# Reshaping a nanobody against the bacterial UPF0235 protein ENJ84_07720

The surface that the nanobody covered on ENJ84_07720 combined a short strand, its neighboring loops and a hydrophobic patch near the C-terminus.

Target sequence: MEKHYEWIGNDLVLKIRTVPRASRDHVGQLVGDRIKIHITAPPVEGKANKYLRKFLSKQFKVAPSNITLLSGETHRDKRLKIPAPQKIPEPFFIQKHH

Starting nanobody: QVKLEESGGGSVQTGGSLRLTCAASGRTSSIVVTGWFRQAPGKEREFVSGITSGGRILGYADSVKGRFTISRDNAKNTVDLQMNSLKPEDTAIYYCAALAANDDYDPGGATFYWGQGTQVTVSS

Structure prediction before any mutation:
């Protein structure tokens, strides 16, 4: 029972794997308990997290500053908390939470 | 690249059953997830259930748990949604969707495809 997401109250915790240096930001494949996120971040240390927050902010309609990196600061495998998202994009295959 | 076609929709009375089928064609070996979404009049589209190409079920919407079952047939390239004990609240357009791996020129990337939708109407 491994999901790429979990609800804690109204907050969405998302397990992702980042793939940098993409030509465009987009959702990639679901692999195990993680969803790949392709980001346009340059291969400069520290940039990937900013690009990721910006992408997820647009997808889930939440301010980027409210998206919390729970783990994986310097690792491609990350857990993020997205508080009370106003949109659940269909390619993420996430059950809505009431 | 991938084409999805839904069938099995229609009208049924409360308590009845319907089986929806999503048939995939094209680059079907690239599909990693197939799922069902539904949109009731005046409501946002919601995720009903999904299944990976390996057969792992991605859960069910709370409103359909215990009544709906998702399954796949790899030989036929189909994913079915068996809908039992139908209620008027299940009335919606049901859409099949798939996430398919991109080719080797975008490794790890994916493209999301929609079917045209099939109407399910549950009368009291």

All structures and binding effects here were computed predictions, not measurements. Numbering runs sequentially along each chain.

Initially, the binder's CDR3 lay along the target's His26, Gln29 and His38, while binder Val33, Phe37, Phe47, Leu99 and Phe112 gathered around target Phe93. Each candidate carried several binder substitutions and was compared with the reference, the best design so far.

## Trp35, Ile56 and His108

With tryptophan in place of Gly35, isoleucine in place of Arg56 and histidine in place of Gly108, the predicted effect on binding was strongly negative. No reliable pose emerged. Previously, Arg56 in CDR2 had hydrogen-bonded to the target's Gly32 backbone, which isoleucine's side chain cannot do.

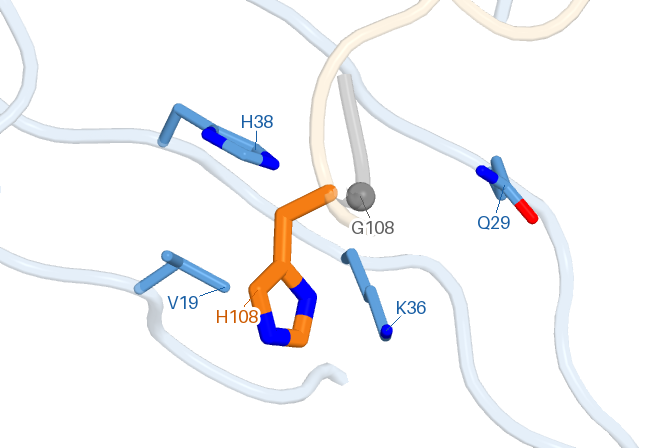
Histidine in place of Gly108, overlaid on the reference pose near target Gln29 and His38, with the old side chain gray, the new orange and the target blue. In every panel, a dashed line is a polar contact in that particular model; a bond that most other predictions lack is treated as absent in the text.

## Phe35, Leu109 and Glu110

Phenylalanine in place of Gly35, leucine in place of Gly109 and glutamate in place of Ala110 probably impaired binding severely, by prediction. The pose became uncertain. In CDR3, Gly109's backbone had bonded to target His38 and Ala110 had rested against target Gly28 and Gln29, perhaps leaving little room for bulk.

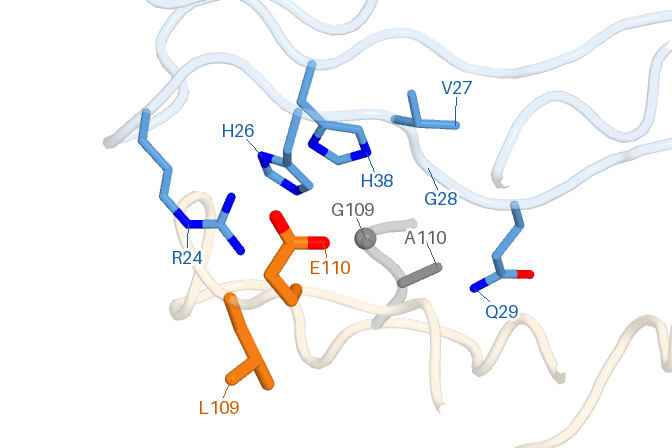
Leu109 and Glu110 overlaid on the reference pose near target Gly28, Gln29 and His38.

## Asn56 and Pro109

The candidate with asparagine in place of Arg56 and proline in place of Gly109 was predicted to bind more weakly than the reference. Its placement was unresolved. Asparagine lacks arginine's reach, and proline restricts a backbone that had bonded to target His38.

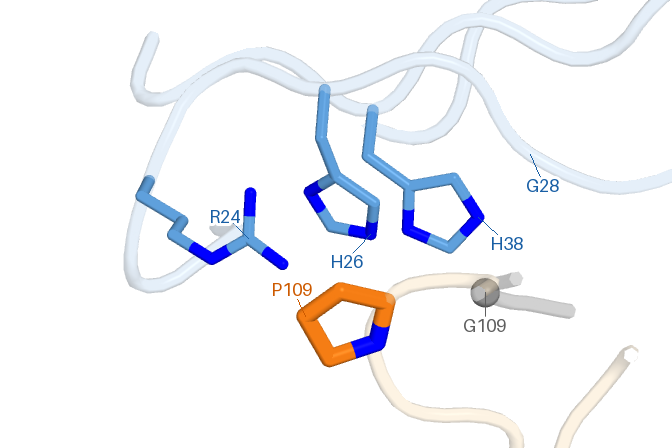
Pro109 overlaid on the reference pose near target His26 and His38.

## Leu33 and Asn108

For leucine in place of Val33 and asparagine in place of Gly108, the computed effect was negative. Val33 in CDR1 had touched target Leu30 and Phe93, and Gly108's backbone had bonded to target Gln29 and His38. Without a dependable new pose, the cause remained unclear.

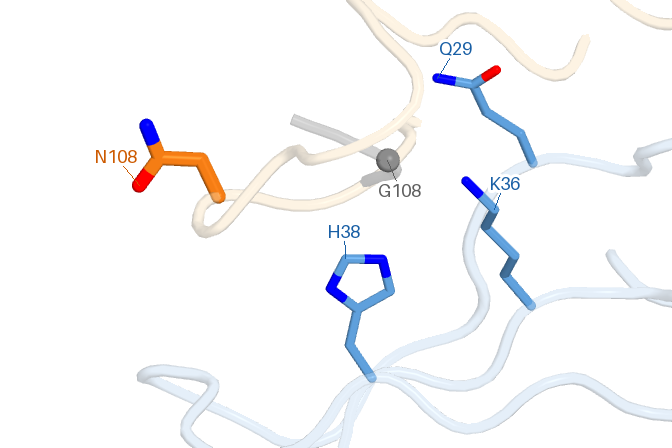
Asn108 overlaid on the reference pose near target Gln29 and His38.

## Tyr56 and Thr109

Tyrosine in place of Arg56 and threonine in place of Gly109 probably impaired modelled binding. No convincing complex appeared. Losing arginine's charge or glycine's flexibility could have disturbed the bonds to target Gly32 and His38.

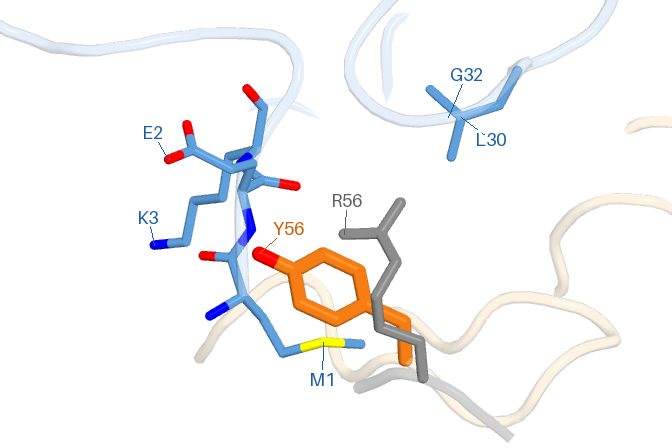
Tyr56 with target Glu2, Leu30 and Gly32.

## Pro33, Asp59 and Tyr112

Carrying proline in place of Val33, aspartate in place of Gly59 and tyrosine in place of Phe112, this candidate was expected to bind more weakly. Its pose was doubtful. Phe112 in CDR3 had nestled against target Glu90, Pro91 and Phe93, where an added hydroxyl may have fitted poorly.

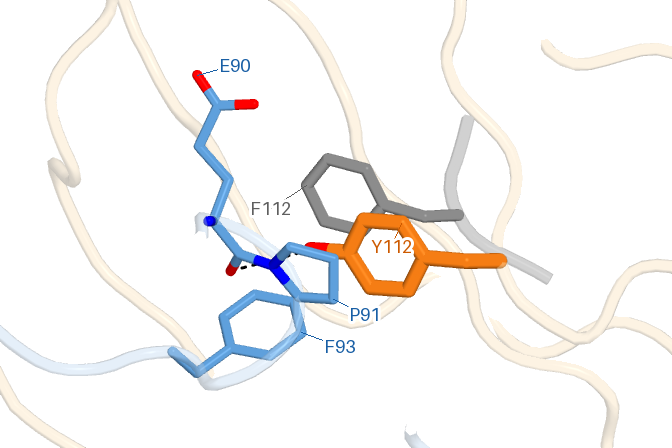
Tyr112 with target Glu90, Pro91 and Phe93.

## Ile32, Pro56 and Tyr108

The predicted effect of isoleucine in place of Val32, proline in place of Arg56 and tyrosine in place of Gly108 was strongly negative. No pose was trustworthy. Val32 had only grazed target Gln29, so the two hydrogen-bonding positions seemed likelier causes.

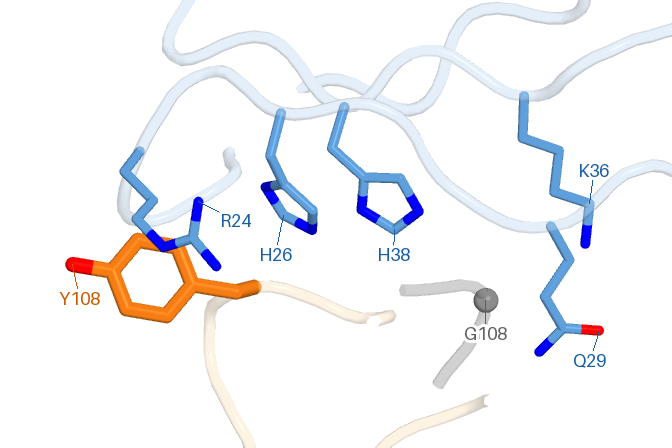
Tyr108 overlaid on the reference pose near target Gln29, Lys36 and His38.

## Phe56, Ala59 and Met107

Phenylalanine in place of Arg56, alanine in place of Gly59 and methionine in place of Pro107 probably weakened computed binding. Docking was again uncertain. Of the replaced residues, only Arg56 had made a substantial contact, and phenylalanine's ring cannot reproduce that hydrogen bond.

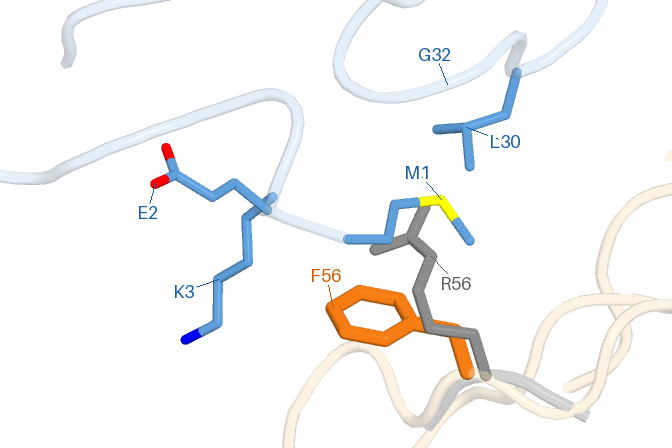
Phe56 with target Glu2, Leu30 and Gly32.

## Leu33, Pro99 and Asp108

With leucine in place of Val33, proline in place of Leu99 and aspartate in place of Gly108, the candidate was predicted to bind far more strongly. It became the reference, carrying all three forward.

The pose shifted. Pro99 in CDR3 kept leucine's contact with target Phe93 and added Gln29, perhaps while stiffening the loop. Leu33 retained only target Phe93, and Asp108 had no stable partner. Binder Gly109 switched its backbone bond from target His38 to Arg24. No single substitution could be credited.

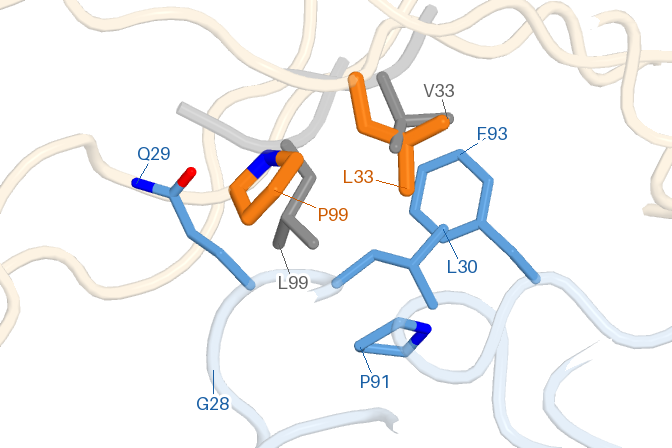
Pro99 and Leu33 with target Gln29, Leu30 and Phe93.

## Met58 and Glu109

Methionine in place of Leu58 and glutamate in place of Gly109 had a strongly negative predicted effect. Position 58 in CDR2 kept target Leu30 but lost Phe93. Despite its complementary charge, Glu109 scarcely reached target Arg24, which glycine's backbone had bonded.

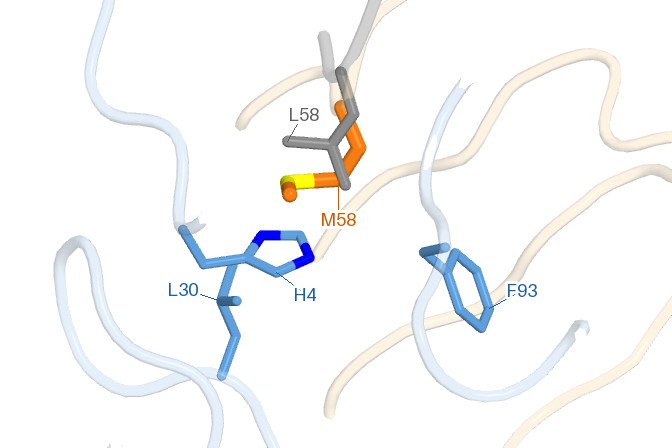
Met58 with target His4, Leu30 and Phe93.

## Pro59, Pro100 and Gln103

Proline in place of Gly59, proline in place of Ala100 and glutamine in place of Asp103 probably impaired modelled binding greatly. Pro59 gained a backbone bond to target Gln95, but binder Ala61 lost one. Asp103 had touched target His26 and hydrogen-bonded to His38, whereas Gln103 held neither, plausibly loosening CDR3.

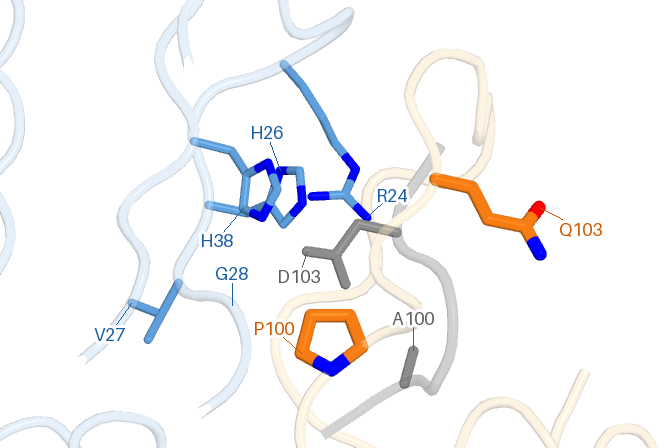
Gln103 and Pro100 with target Arg24, His26 and His38.

## Lys58, Gln104 and Gln112

The candidate with lysine in place of Leu58, glutamine in place of Asp104 and glutamine in place of Phe112 was expected to bind far more weakly. It found no credible pose. Leu58 and Phe112 had both covered target Phe93, a surface probably ill suited to polar replacements.

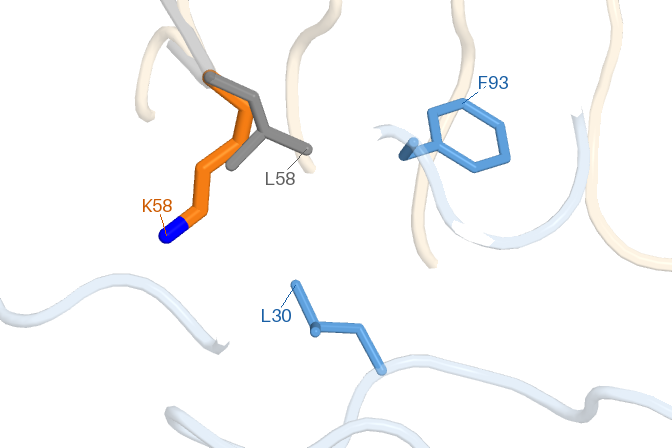
Lys58 overlaid on the reference pose near target Leu30 and Phe93.

## Val33, Gln99 and Asp102

The computed effect of valine in place of Leu33, glutamine in place of Pro99 and aspartate in place of Asn102 was negative. Val33 regained target Leu30, and Gln99 bonded to the target's Gly28 and Leu30 backbone. However, the binder shifted, losing links to target Arg24, Gln95 and Lys96, which may have outweighed those gains.

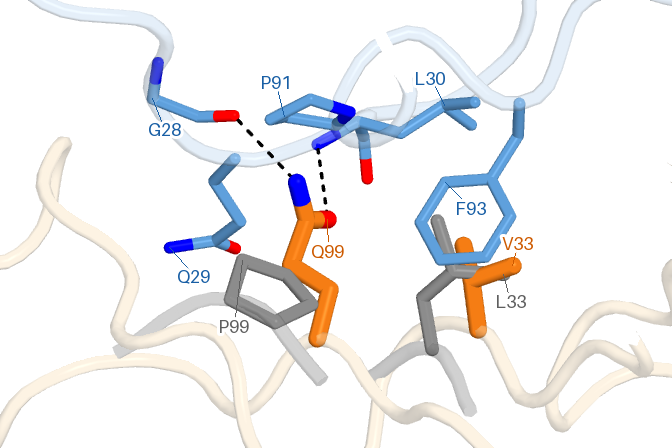
Gln99 and Val33 with target Gly28, Leu30 and Phe93.

## Ile33 and Glu105

Isoleucine in place of Leu33 and glutamate in place of Tyr105 probably improved binding, by prediction. Both were retained in the new reference.

Branched Ile33 spanned target Leu30 and Phe93, where leucine had reached only Phe93. Tyr105 in CDR3 had lacked a steady partner, whereas Glu105 formed a salt bridge with target Arg24. Binder Ala110 gained backbone bonds to target Arg24 and His26, although Leu58's packing and Gly109's bond disappeared. Either substitution could have driven the gain.

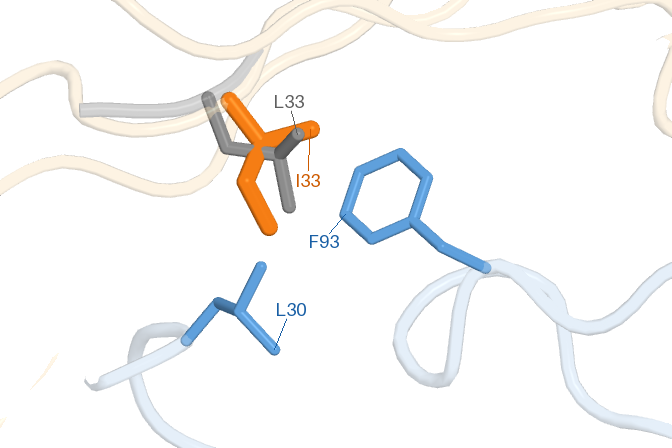
Ile33 with target Leu30 and Phe93.

## Met99 and Gly108

With methionine in place of Pro99 and glycine in place of Asp108, the candidate was predicted to bind about as strongly as the reference, which stayed. Met99 traded target Phe93 for Leu30 and lost proline's backbone bond to Gln29. Gly108 supplied its own bond to target Gln29, possibly compensating.

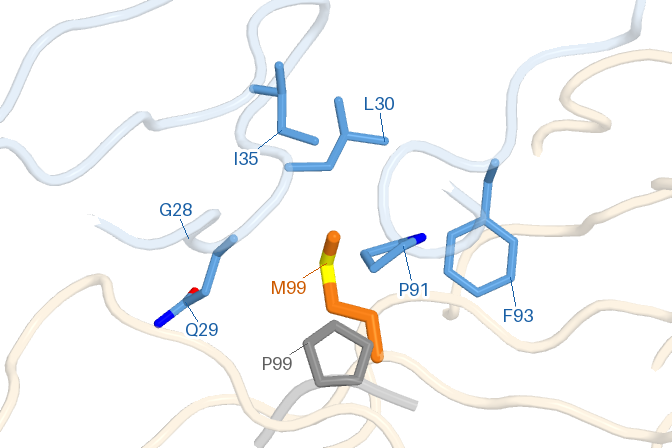
Met99 with target Gln29, Leu30 and Phe93.

## Asn32, Gly108 and Val111

The modelled effect of asparagine in place of Val32, glycine in place of Asp108 and valine in place of Thr111 was roughly neutral, and none was kept. Position 32 still touched target Gln29, and position 108 still bonded to target His38 through its backbone, suggesting aspartate's charge was dispensable.

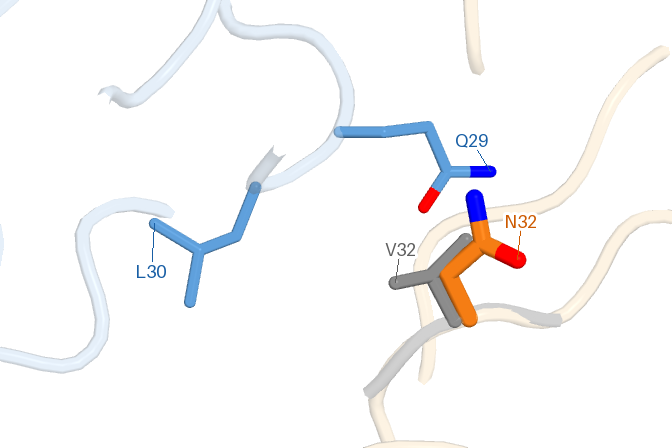
Asn32 with target Gln29 and Leu30.

## Arg35 and Arg99

Arginine in place of Gly35 and arginine in place of Pro99 probably impaired computed binding severely. No secure pose remained. Both positions had bordered target Phe93, where long, charged side chains would presumably be difficult to bury.

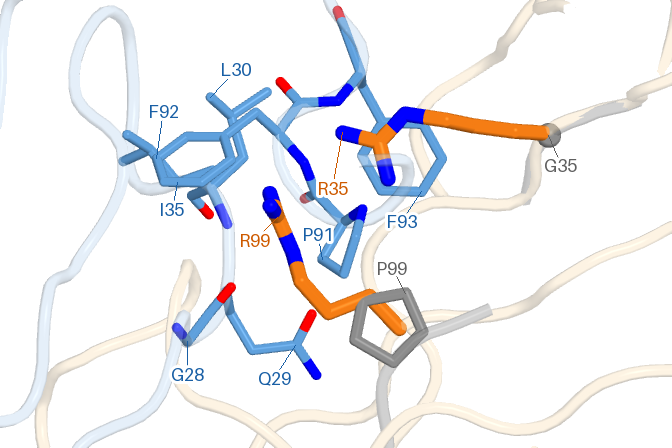
Arg35 and Arg99 overlaid on the reference pose near target Gln29, Leu30 and Phe93.

## Ile32 and Thr112

Given isoleucine in place of Val32 and threonine in place of Phe112, the candidate was expected to bind more weakly. Ile32 added contact with target Leu30, but little Thr112 only brushed target Phe93 and left Glu90 and Pro91. Losing the ring's broad contact probably mattered more.

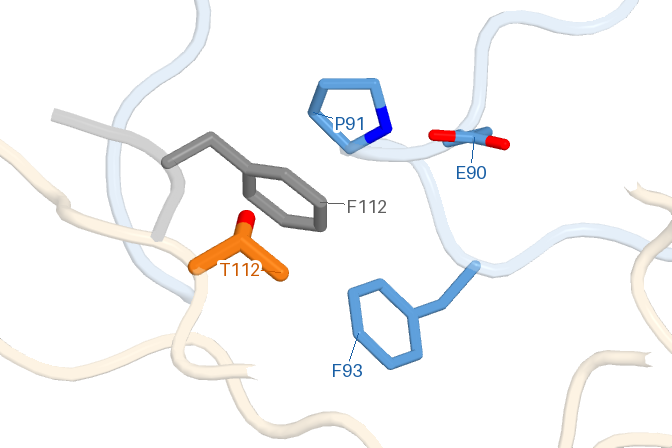
Thr112 with target Glu90, Pro91 and Phe93.

## Trp31 and Thr106

Tryptophan in place of Ile31 and threonine in place of Asp106 had a strongly negative predicted effect. The old residues had barely met the target, and the new ones made no lasting contact. Bonds to target Gln29 and Gln95 were reshuffled, but the contacts did not explain so large a loss.

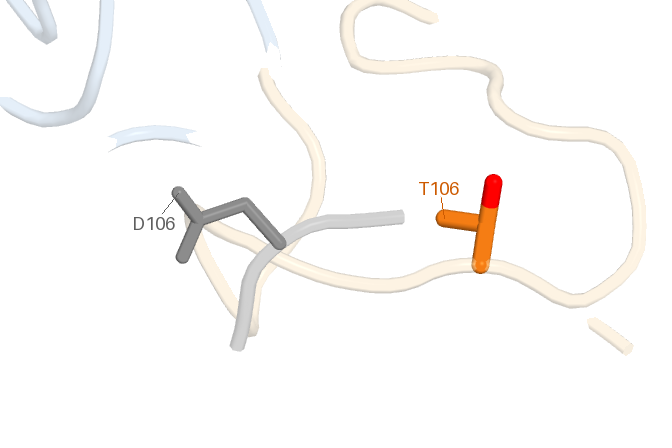
Threonine in place of Asp106, with the old binder overlaid on the new pose and no target residue near enough to draw.

## What this target wants

The best design carried Ile33, Pro99, Glu105 and Asp108. It had a confidently modelled interface and was predicted to bind far more strongly than the starting nanobody.

Final nanobody: QVKLEESGGGSVQTGGSLRLTCAASGRTSSIVITGWFRQAPGKEREFVSGITSGGRILGYADSVKGRFTISRDNAKNTVDLQMNSLKPEDTAIYYCAAPAANDDEDPDGATFYWGQGTQVTVSS

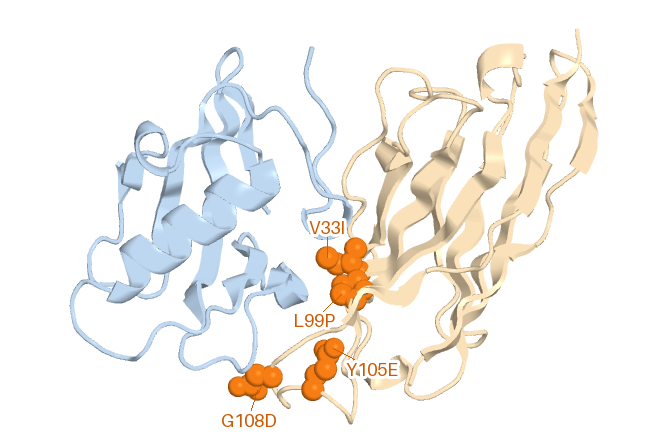
The final complex, with the target pale blue, the binder pale orange and the substituted side chains as orange spheres.

The predictions favored a hydrophobic cradle for target Phe93: branched Ile33, compact Pro99 and aromatic Phe37, Phe47 and Phe112. Around it, they favored acidic Glu105 opposite target Arg24, long, basic Arg56 reaching target Gly32, and backbone bonds to target His26, Gln29, His38 and Gln95. Position 108 accepted glycine or aspartate, and methionine was tolerated at 99 alongside Gly108.

They disfavored bulk at binder position 35, replacing Arg56, Gly109 or Phe112, large rings at 108, and charged side chains against target Phe93. Because substitutions always came in groups, these preferences remained inferences.